The target was a bacterial (S)-ureidoglycine aminohydrolase cupin domain-containing protein from Pseudomonadota. Its site combined an extended loop with a neighbouring surface of strands, and the binder was an antibody Fv.

Target sequence: MTIQKFADVTTAELPSLDLPGIDALMKDFATQGTSGAPITFGMFRMSSGEPLAYDYEFDEYKLVLEGEIDVKDESGTTTTFTTGDVIQFAKGDKVVFSSASTGLAFYVAQR

Starting binder: VH: EVQLVESGGGLVQPGGSLRLSCAASGYTFTSYGLHWVRQAPGKGLEWVARVEPSSGSTSYNQKFKGRFTLSVDNSKNTAYLQMNSLRAEDTAVYYCARGVHDWWGQGTLVTVSS VL: DIQMTQSPSSLSASVGDRVTITCRSSQSVTAGHMVHQLHWYQQKPGKAPKLLIYTVKRLQSGVPSRFSGSGSGTDFTLTISSLQPEDFATYFCSQYYDGISTFGQGTKVEIK

This is the structural model for those sequences.
Amino acid sequence: MTIQKFADVTTAELPSLDLPGIDALMKDFATQGTSGAPITFGMFRMSSGEPLAYDYEFDEYKLVLEGEIDVKDESGTTTTFTTGDVIQFAKGDKVVFSSASTGLAFYVAQR
Amino acid sequence: EVQLVESGGGLVQPGGSLRLSCAASGYTFTSYGLHWVRQAPGKGLEWVARVEPSSGSTSYNQKFKGRFTLSVDNSKNTAYLQMNSLRAEDTAVYYCARGVHDWWGQGTLVTVSS
Amino acid sequence: DIQMTQSPSSLSASVGDRVTITCRSSQSVTAGHMVHQLHWYQQKPGKAPKLLIYTVKRLQSGVPSRFSGSGSGTDFTLTISSLQPEDFATYFCSQYYDGISTFGQGTKVEIK
């Protein structure tokens, strides 16, 4: 049987990343696929605090489910994503996550 | 001005129990996981356990499975490490630390000896 | 279980030397992880450890710029560009993933 339910992921308790001054929660829930093309989904919450810098080594989409997530790109441009918005990240992107309040996103990544 | 203060260390016989406390102040207690890390005399650092204060969710080093229980009292900004069935090899300084691991307490010594 | 192996276990150096310490993880820190939680700590005798570098290369507030971190995958390096008297200490790497933290065994840096 290959169909599997992951219940209540949008309300699951997420562990802190525990990084200095950074209020971010994240959990990978499952990874599937062949060794050359794995796919992982999970949940990410970014809240106000120190920003989270991140260097992508894989492709990813985030769908914002609640609130707002700010993403600053290498040009220094910050874009705010709110409920219903999808964020595309490509391998090689260097970004900074922040939020003026809090934002929750579902993500799917090739990793 | 973040402060983490461990207490409850001391001398205990093998097979005994001890409860350590970590009192936190100077930050929002529920914003970070709270960890216990120990160091035996002359040895390196060994991670023991983590609690997420908001949910009470815990993670443990499998080496201590079933003997150590980590909990929190959010009304007191305090985490507790209950250690049971203590052995001589559990002799160490026990630190509490915020997150990974930008603030550390000064440690409390646990000595397990006959 | 993830294993973290540091090299060397100890080294002797003089003030002004460039010092390099390596840390190897038994599992990739970068593959399948959104955040590369590889951290470095300094510990002096009788003191609690102090965070130096978090997420491979980010300098903790108040840490001198002579400290730097690099690496990817399973192999990571802490570099001290010009060793100072206060840098004689034991250094630990760690990896943190999914609520679990693992330390390397430590590298003692001693005065020559």
């Amino acid at each position: 049987m290959t169909i599997q339910k992951f219940a209540d992921v949008t309300t699951a308790e997420l562990p802190s990343l525990d990084l200095p001054g950074i209020d971010a929660l994240m959990k990978d829930f499952a990874t599937q696929g062949t060794s050359g093309a794995p796919i992982t989904f999970g949940m990410f919450r970014m809240s106000s605090g120190e920003p989270l810098a991140y260097d992508y080594e894989f492709d990813e989409y985030k769908l914002v489910l609640e609130g707002e997530i700010d993403v600053k790109d290498e040009s220094g441009t910050t874009t705010t994503f709110t409920t219903g918005d999808v964020i595309q990240f490509a391998k090689g992107d260097k970004v900074v996550f922040s939020s003026a309040s809090t934002g929750l996103a579902f993500y799917v990544a090739q990793r | 001005e973040v402060q983490l203060v461990e207490s409850g260390g001391g001398l205990v016989q093998p097979g005994g129990s001890l409860r350590l406390s970590c009192a936190a102040s100077g930050y929002t207690f529920t914003s970070y996981g709270l960890h216990w890390v120990r160091q035996a005399p002359g040895k390196g650092l060994e991670w023991v356990a983590r609690v997420e204060p908001s949910s009470g969710s815990t993670s443990y080093n499998q080496k201590f499975k079933g003997r150590f229980t980590l909990s929190v009292d959010n009304s007191k900004n305090t985490a507790y490490l209950q250690m049971n069935s203590l052995r001589a090899e559990d002799t160490a300084v026990y630190y509490c630390a915020r997150g990974v691991h930008d603030w550390w307490g000064q440690g409390t010594l646990v000595t397990v000896s006959s | 279980d993830i294993q973290m192996t540091q090299s060397p276990s100890s080294l002797s150096a003089s003030v002004g030397d460039r010092v390099t310490i390596t840390c190897r993880s038994s599992q990739s820190v970068t593959a399948g992880h959104m955040v590369h939680q590889l951290h470095w700590y300094q510990q002096k005798p009788g003191k609690a450890p102090k965070l130096l570098i978090y997420t491979v290369k980010r300098l903790q507030s108040g840490v001198p710029s002579r400290f730097s971190g690099s690496g990817s995958g399973t192999d990571f390096t802490l570099t001290i560009s010009s060793l100072q008297p206060e840098d004689f200490a034991t250094y630990f790497c760690s990896q943190y993933y999914d609520g679990i933290s693992t330390f390397g065994q430590g590298t003692k840096v001693e005065i020559k």

Binder residues are labelled HC (heavy chain) or LC (light chain), and unlabelled residues belong to the target. Numbering is sequential along each chain rather than by an antibody scheme. At the start, both chains met the loop running from Glu13 to Gly21, while LC CDR1 also reached Met26, Phe44 and Tyr54 in the strands.

Nothing was measured: every structure and outcome here came from computational prediction. Each candidate was built from, and compared with, the best design so far, called the incumbent.

## Candidate 1: HC 99 and LC 54

HC Gly99→Asn changed a CDR3 residue that grazed Asp18, and LC Tyr54→Thr changed a framework residue resting on Pro20. Predicted binding was greatly reduced, and no reliable pose emerged. Crowding near Asp18 or loss of the ring against proline could have been responsible, but the two were not separated.

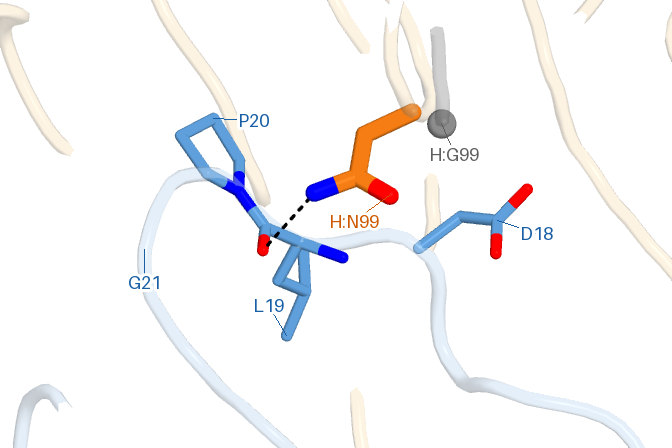
HC Gly99→Asn beside target residues Asp18 to Gly21, with the old side chain gray, the new one orange and the target blue. The close-ups each come from a single predicted structure, whose polar contacts are dashed; some don't hold up in repeat predictions, and the text doesn't count them.

## Candidate 2: LC 99

LC Gly99→Thr altered a CDR3 position with no consistent target contact. Predicted binding was much stronger, and this candidate became the incumbent. The threonine packed against Pro15, probably covering nonpolar surface that glycine could not reach.

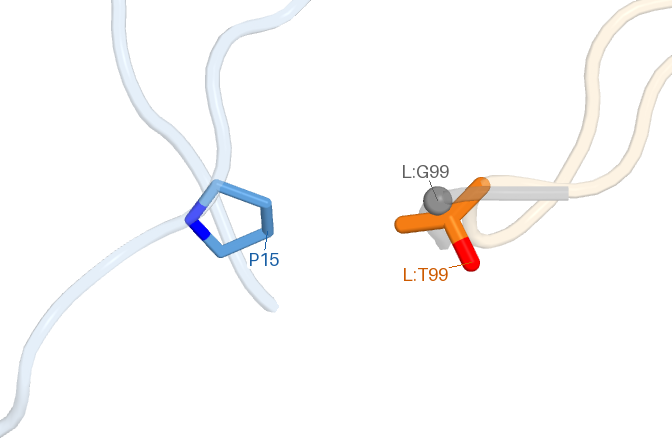
LC Gly99→Thr with target Pro15.

## Candidate 3: HC 31

In CDR1, HC Ser31→Thr added a methyl group to a residue whose backbone hydrogen-bonded to Ser16. This improved predicted binding and was carried forward. Threonine kept the bond and also packed on Asp23, suggesting that the extra bulk filled a small gap.

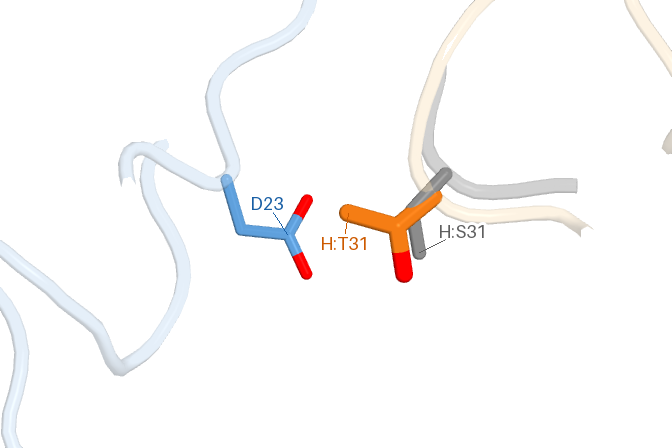
HC Ser31→Thr with target Asp23.

## Candidate 4: LC 37 and LC 58

LC Gln37→Leu was paired with LC Arg58→Phe. The glutamine had hydrogen-bonded to the Leu17 backbone and packed on Leu19; the arginine had only brushed Ala53. Predicted binding was weaker.

Leucine still touched Leu19 and phenylalanine packed on Ala53, but the hydrogen bond vanished, as did the contact between LC Thr55 and Leu19. Leaving a backbone group without its partner was a plausible cost, though neither substitution was tested alone.

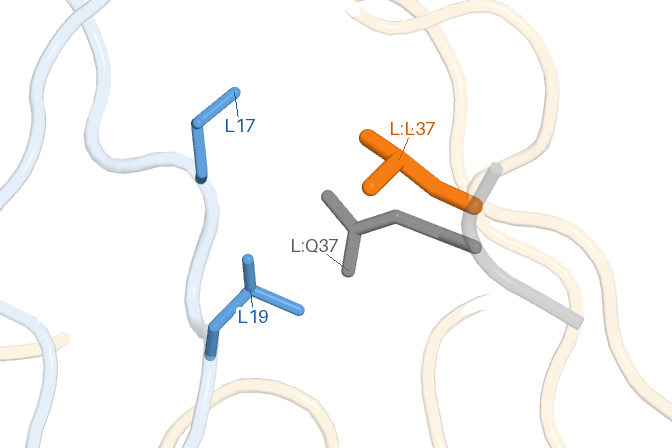
LC Gln37→Leu with target Leu17 and Leu19.

## Candidate 5: LC 30

LC Thr30→Asn changed a CDR1 residue in marginal contact with Glu57. Predicted binding was essentially unchanged, so the incumbent stayed. Asparagine packed against Glu57 and hydrogen-bonded to it, but a bond at the interface edge may gain little over bonds to water.

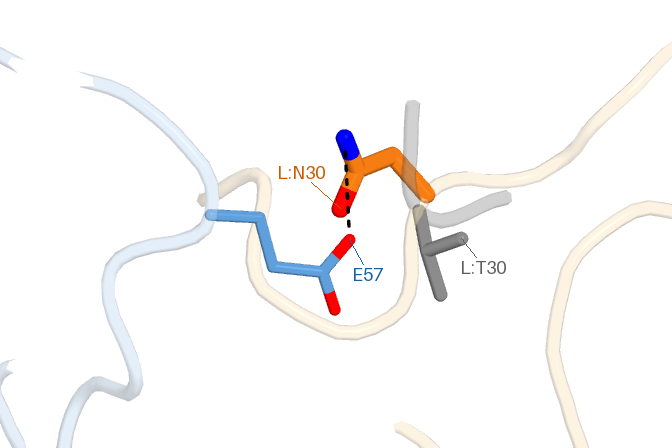
LC Thr30→Asn with target Glu57.

## Candidate 6: HC 32

HC Tyr32→Asp replaced a CDR1 residue that lay against Asp18 and hydrogen-bonded to the Gly21 backbone. The substitution reduced predicted binding. Aspartate found a hydrogen bond to Ser16 but lost both original contacts, and HC Thr31 left Asp23. Its negative charge near Asp18 probably added to the cost.

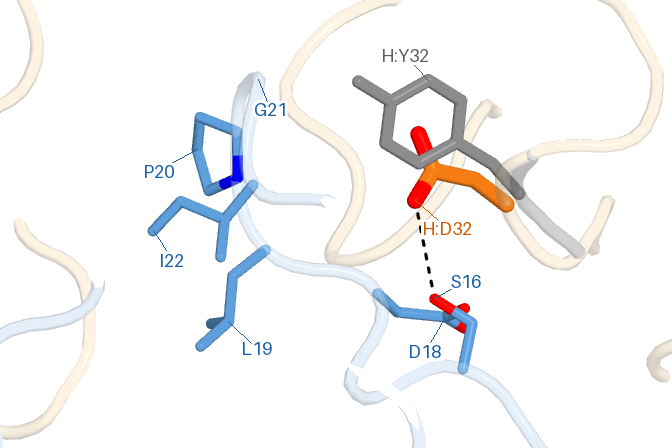
HC Tyr32→Asp with target Ser16 and Asp18 to Ile22.

## Candidate 7: HC 100

HC Val100→Tyr enlarged a CDR3 residue that packed on Asp18 and Leu19 and shared a backbone-to-backbone hydrogen bond with Asp18. Predicted binding was far weaker. No dependable pose was obtained, so the cause was uncertain, although the ring may have been too large for valine's space.

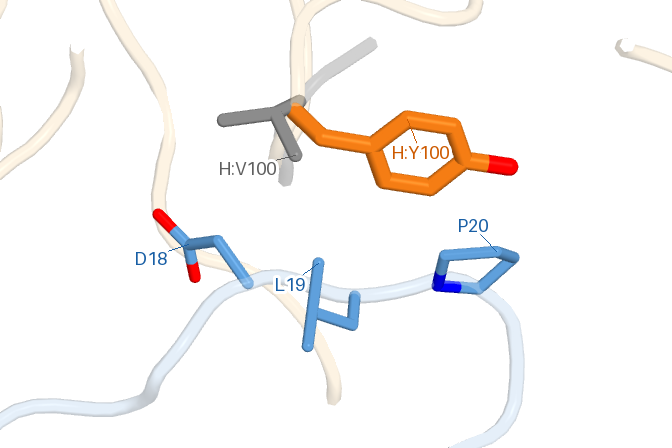
HC Val100→Tyr with target Asp18, Leu19 and Pro20.

## Candidate 8: HC 31

HC Thr31→Arg put a long cationic side chain where threonine packed on Asp23 and bonded through its backbone to Ser16. Predicted binding stayed about level, and threonine was retained. Arginine packed on Asp23, formed a salt bridge with it and hydrogen-bonded to the Gly21 backbone. Losing the Ser16 bond and restraining a flexible side chain may have offset those gains.

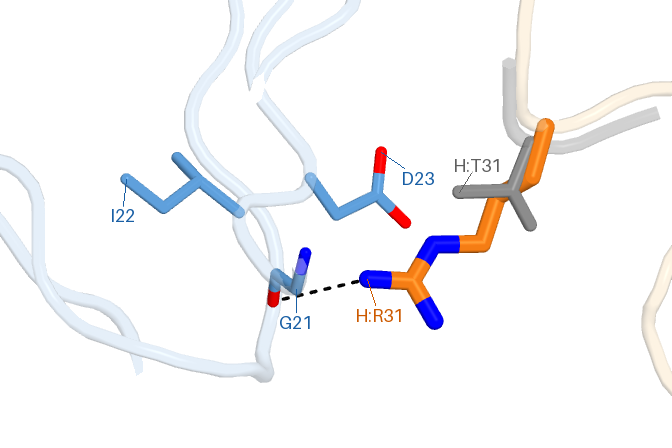
HC Thr31→Arg with target Gly21, Ile22 and Asp23.

## Candidate 9: HC 33

HC Gly33→Ser added a side chain where the CDR1 backbone hydrogen-bonded to Asp18. Predicted binding was sharply reduced. Serine kept that bond and added another to Asp18, as did LC Tyr96, but both HC Thr31 and LC Tyr96 lost their bonds to Ser16. Even a small side chain seemed to disturb the seating of the target loop.

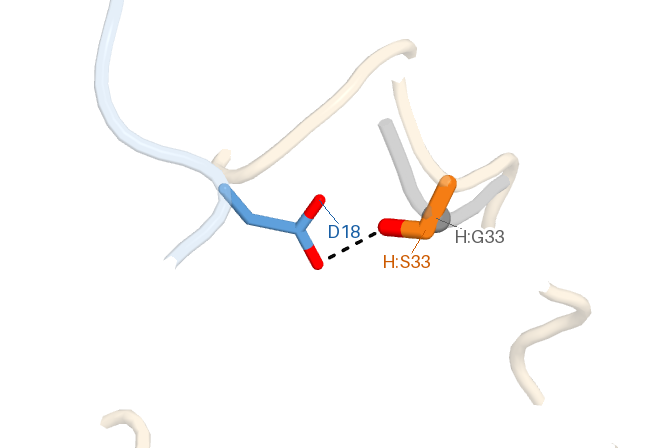
HC Gly33→Ser with target Asp18.

## Candidate 10: HC 33

HC Gly33→Asp placed a carboxylate on the same glycine, whose backbone held Asp18. The result was much weaker predicted binding. The backbone bond survived, but the new acid pressed against Asp18, HC Thr31 lost Ser16 and Asp23, and HC Tyr32 lost Asp18. Repulsion probably contributed, yet the cost of neutral serine pointed to a need for glycine's small size or flexibility.

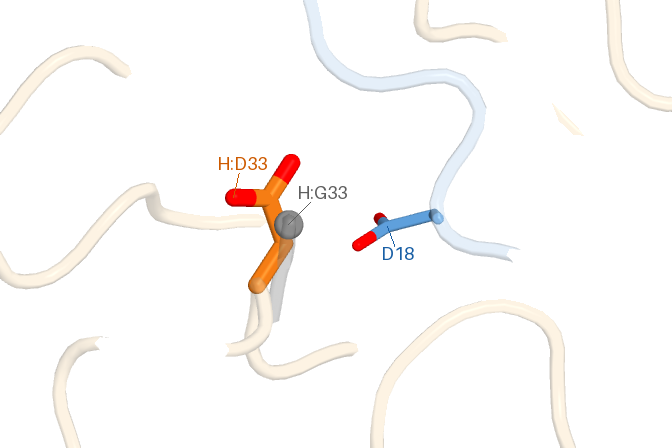
HC Gly33→Asp with target Asp18.

## Candidate 11: LC 96

LC Tyr96→Ile replaced a CDR3 residue that hydrogen-bonded to the Ser16 backbone and packed on Asp18. Predicted binding fell steeply. Isoleucine made no lasting target contact, and LC Gln37 slipped off Leu19. The position apparently needed more reach and a polar tip.

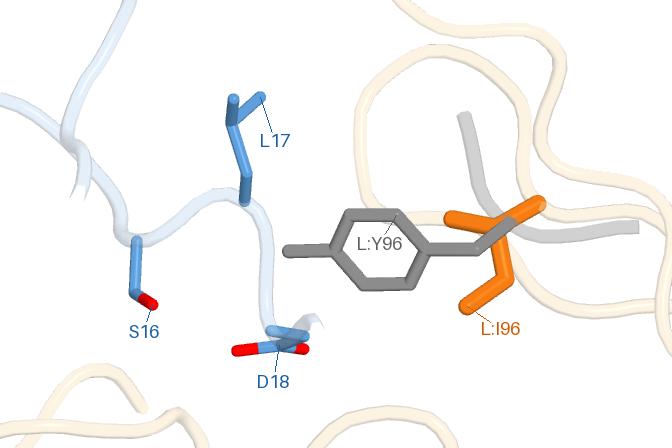
LC Tyr96→Ile with target Ser16, Leu17 and Asp18.

## Candidate 12: LC 30 and LC 96

LC Thr30→Asp, at the residue skimming Glu57, was combined with LC Tyr96→Gly, at the residue contacting Ser16 and Asp18. Together they weakened predicted binding. Aspartate brought a like charge near Glu57, and glycine had no stable hold on the target; either could have mattered. The contacts did not explain why this pair cost less than isoleucine alone.

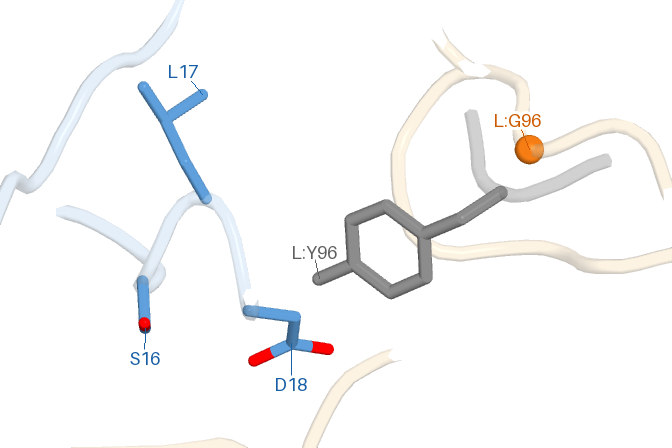
LC Tyr96→Gly with target Ser16, Leu17 and Asp18.

## Candidate 13: HC 50 and LC 36

HC Arg50→Tyr replaced the CDR2 residue salt-bridged to Asp18, while LC His36→Tyr changed one that lightly touched Glu57. Predicted binding was greatly reduced. The pose shifted, leaving HC Tyr50 scarcely touching Asp18 and LC Tyr36 without a regular partner. HC His35 lost its hydrogen bond to Asp18, and HC Thr31 lost both its contacts. The missing salt bridge was the likelier cause.

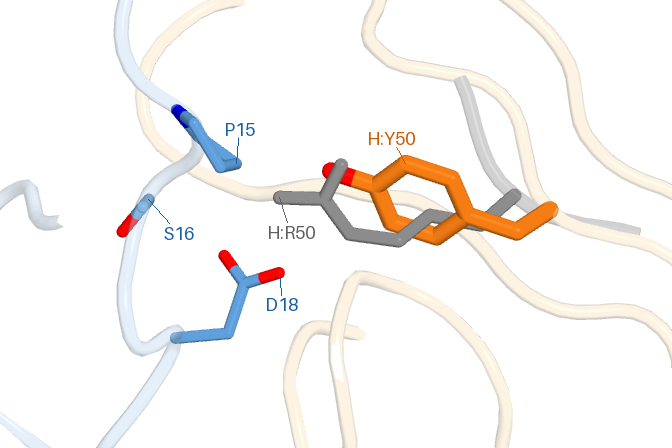
HC Arg50→Tyr, from the paired substitutions, with target Pro15, Ser16 and Asp18.

## Candidate 14: HC 50

HC Arg50→Tyr was next made alone, again at the salt bridge to Asp18. Predicted binding was far weaker, so this substitution sufficed for a large loss. Tyrosine hardly reached Asp18, and the same HC His35 and HC Thr31 contacts disappeared. Arginine thus appeared both to balance the charge and to position the loop for its neighbours.

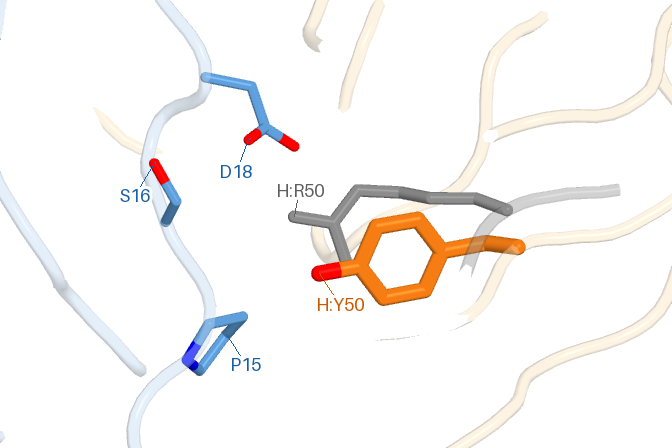
HC Arg50→Tyr with target Pro15, Ser16 and Asp18.

## Candidate 15: LC 34 and LC 96

LC Met34→Phe came with LC Tyr96→Arg. The methionine had packed on Met26 and Tyr54 and bonded through its backbone to Tyr54; the tyrosine had contacted Ser16 and Asp18. Predicted binding was improved, making this the new incumbent.

Phenylalanine kept methionine's contacts and also packed on Phe44 and Tyr56, a natural setting for an aromatic ring. Arginine hydrogen-bonded to the Ser16 and Leu17 backbones, packed on Leu17 and formed a salt bridge with Asp18, supplying the polar reach that isoleucine and glycine lacked. Both changes were plausible contributors, and neither could be credited individually.

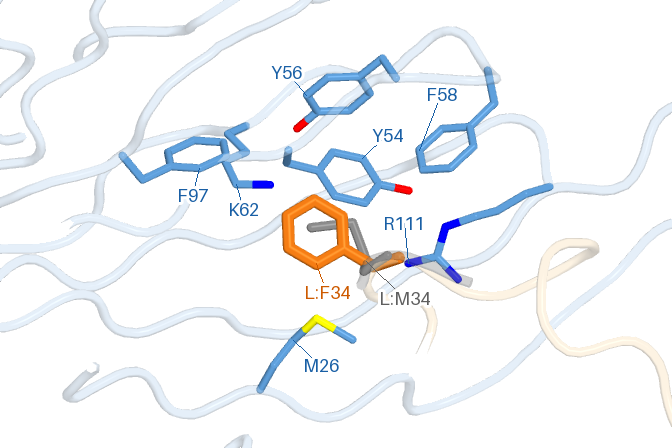
LC Met34→Phe with target Met26, Tyr54, Tyr56, Phe58, Lys62, Phe97 and Arg111.

## Candidate 16: HC 50

HC Arg50→Leu exchanged a residue that now hydrogen-bonded to the Ser16 backbone as well as pairing with Asp18. Predicted binding dropped severely. Leucine only grazed Asp18, HC Thr31 lost both contacts, and HC Tyr32 came off Asp18. Evidently LC Arg96 could not stand in for the heavy-chain arginine.

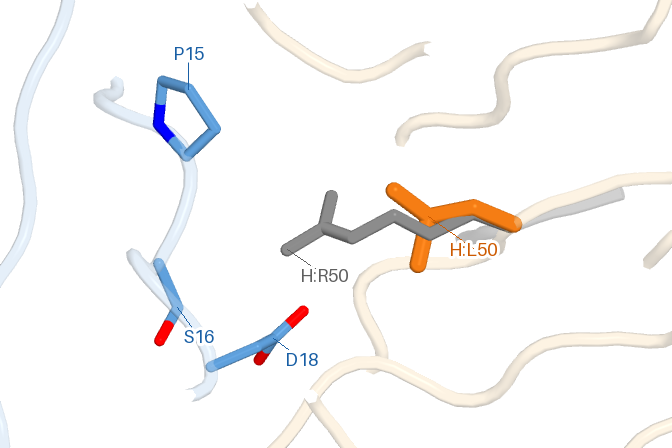
HC Arg50→Leu with target Pro15, Ser16 and Asp18.

## Candidate 17: LC 35

LC Val35→Ile lengthened a CDR1 side chain that rested on Leu17. Predicted binding was about the same, and valine was kept. Isoleucine packed on Leu52 and Tyr54 instead, apparently trading one hydrophobic contact for others of similar value.

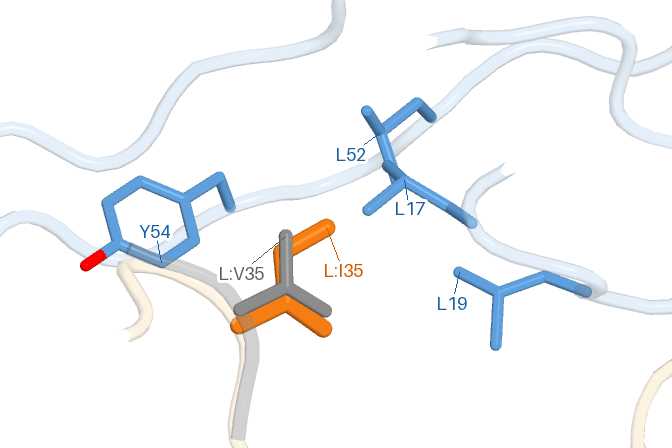
LC Val35→Ile with target Leu17, Leu19, Leu52 and Tyr54.

## The resulting design

Candidate 15 was the best overall, carrying HC Ser31→Thr, LC Met34→Phe, LC Tyr96→Arg and LC Gly99→Thr. Its interface was modelled with confidence, and its predicted binding was much stronger than that of the starting binder.

Final binder: VH: EVQLVESGGGLVQPGGSLRLSCAASGYTFTTYGLHWVRQAPGKGLEWVARVEPSSGSTSYNQKFKGRFTLSVDNSKNTAYLQMNSLRAEDTAVYYCARGVHDWWGQGTLVTVSS VL: DIQMTQSPSSLSASVGDRVTITCRSSQSVTAGHFVHQLHWYQQKPGKAPKLLIYTVKRLQSGVPSRFSGSGSGTDFTLTISSLQPEDFATYFCSQRYDTISTFGQGTKVEIK

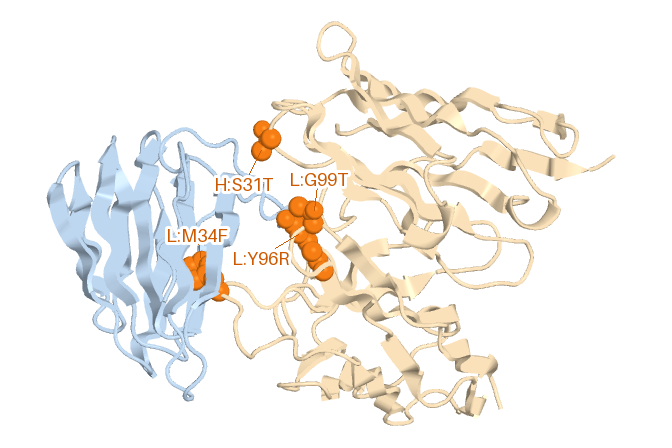
The whole final complex, with the target pale blue, the binder pale orange and side chains that differ from the start as orange spheres.

The predictions favored a binder built around Asp18 and the adjoining loop backbone. That meant arginine at HC 50, a hydrogen bond from HC His35, glycine at HC 33, tyrosine at HC 32, compact valine at HC 100, and a long, hydrogen-bonding side chain at LC 96. Around this centre, they favored threonine at LC 99 against Pro15 and at HC 31 against Asp23, where arginine served about equally well. Phenylalanine at LC 34 among the target's aromatic residues and glutamine at LC 37 were also preferred, though the evidence came only from paired substitutions.

The changes to avoid, by these predictions, were acids near Asp18, uncharged replacements for HC Arg50, and added bulk at HC 33 or HC 100. Extra hydrogen bonds offered little at the edge and did not compensate for disturbing the hold on the central loop.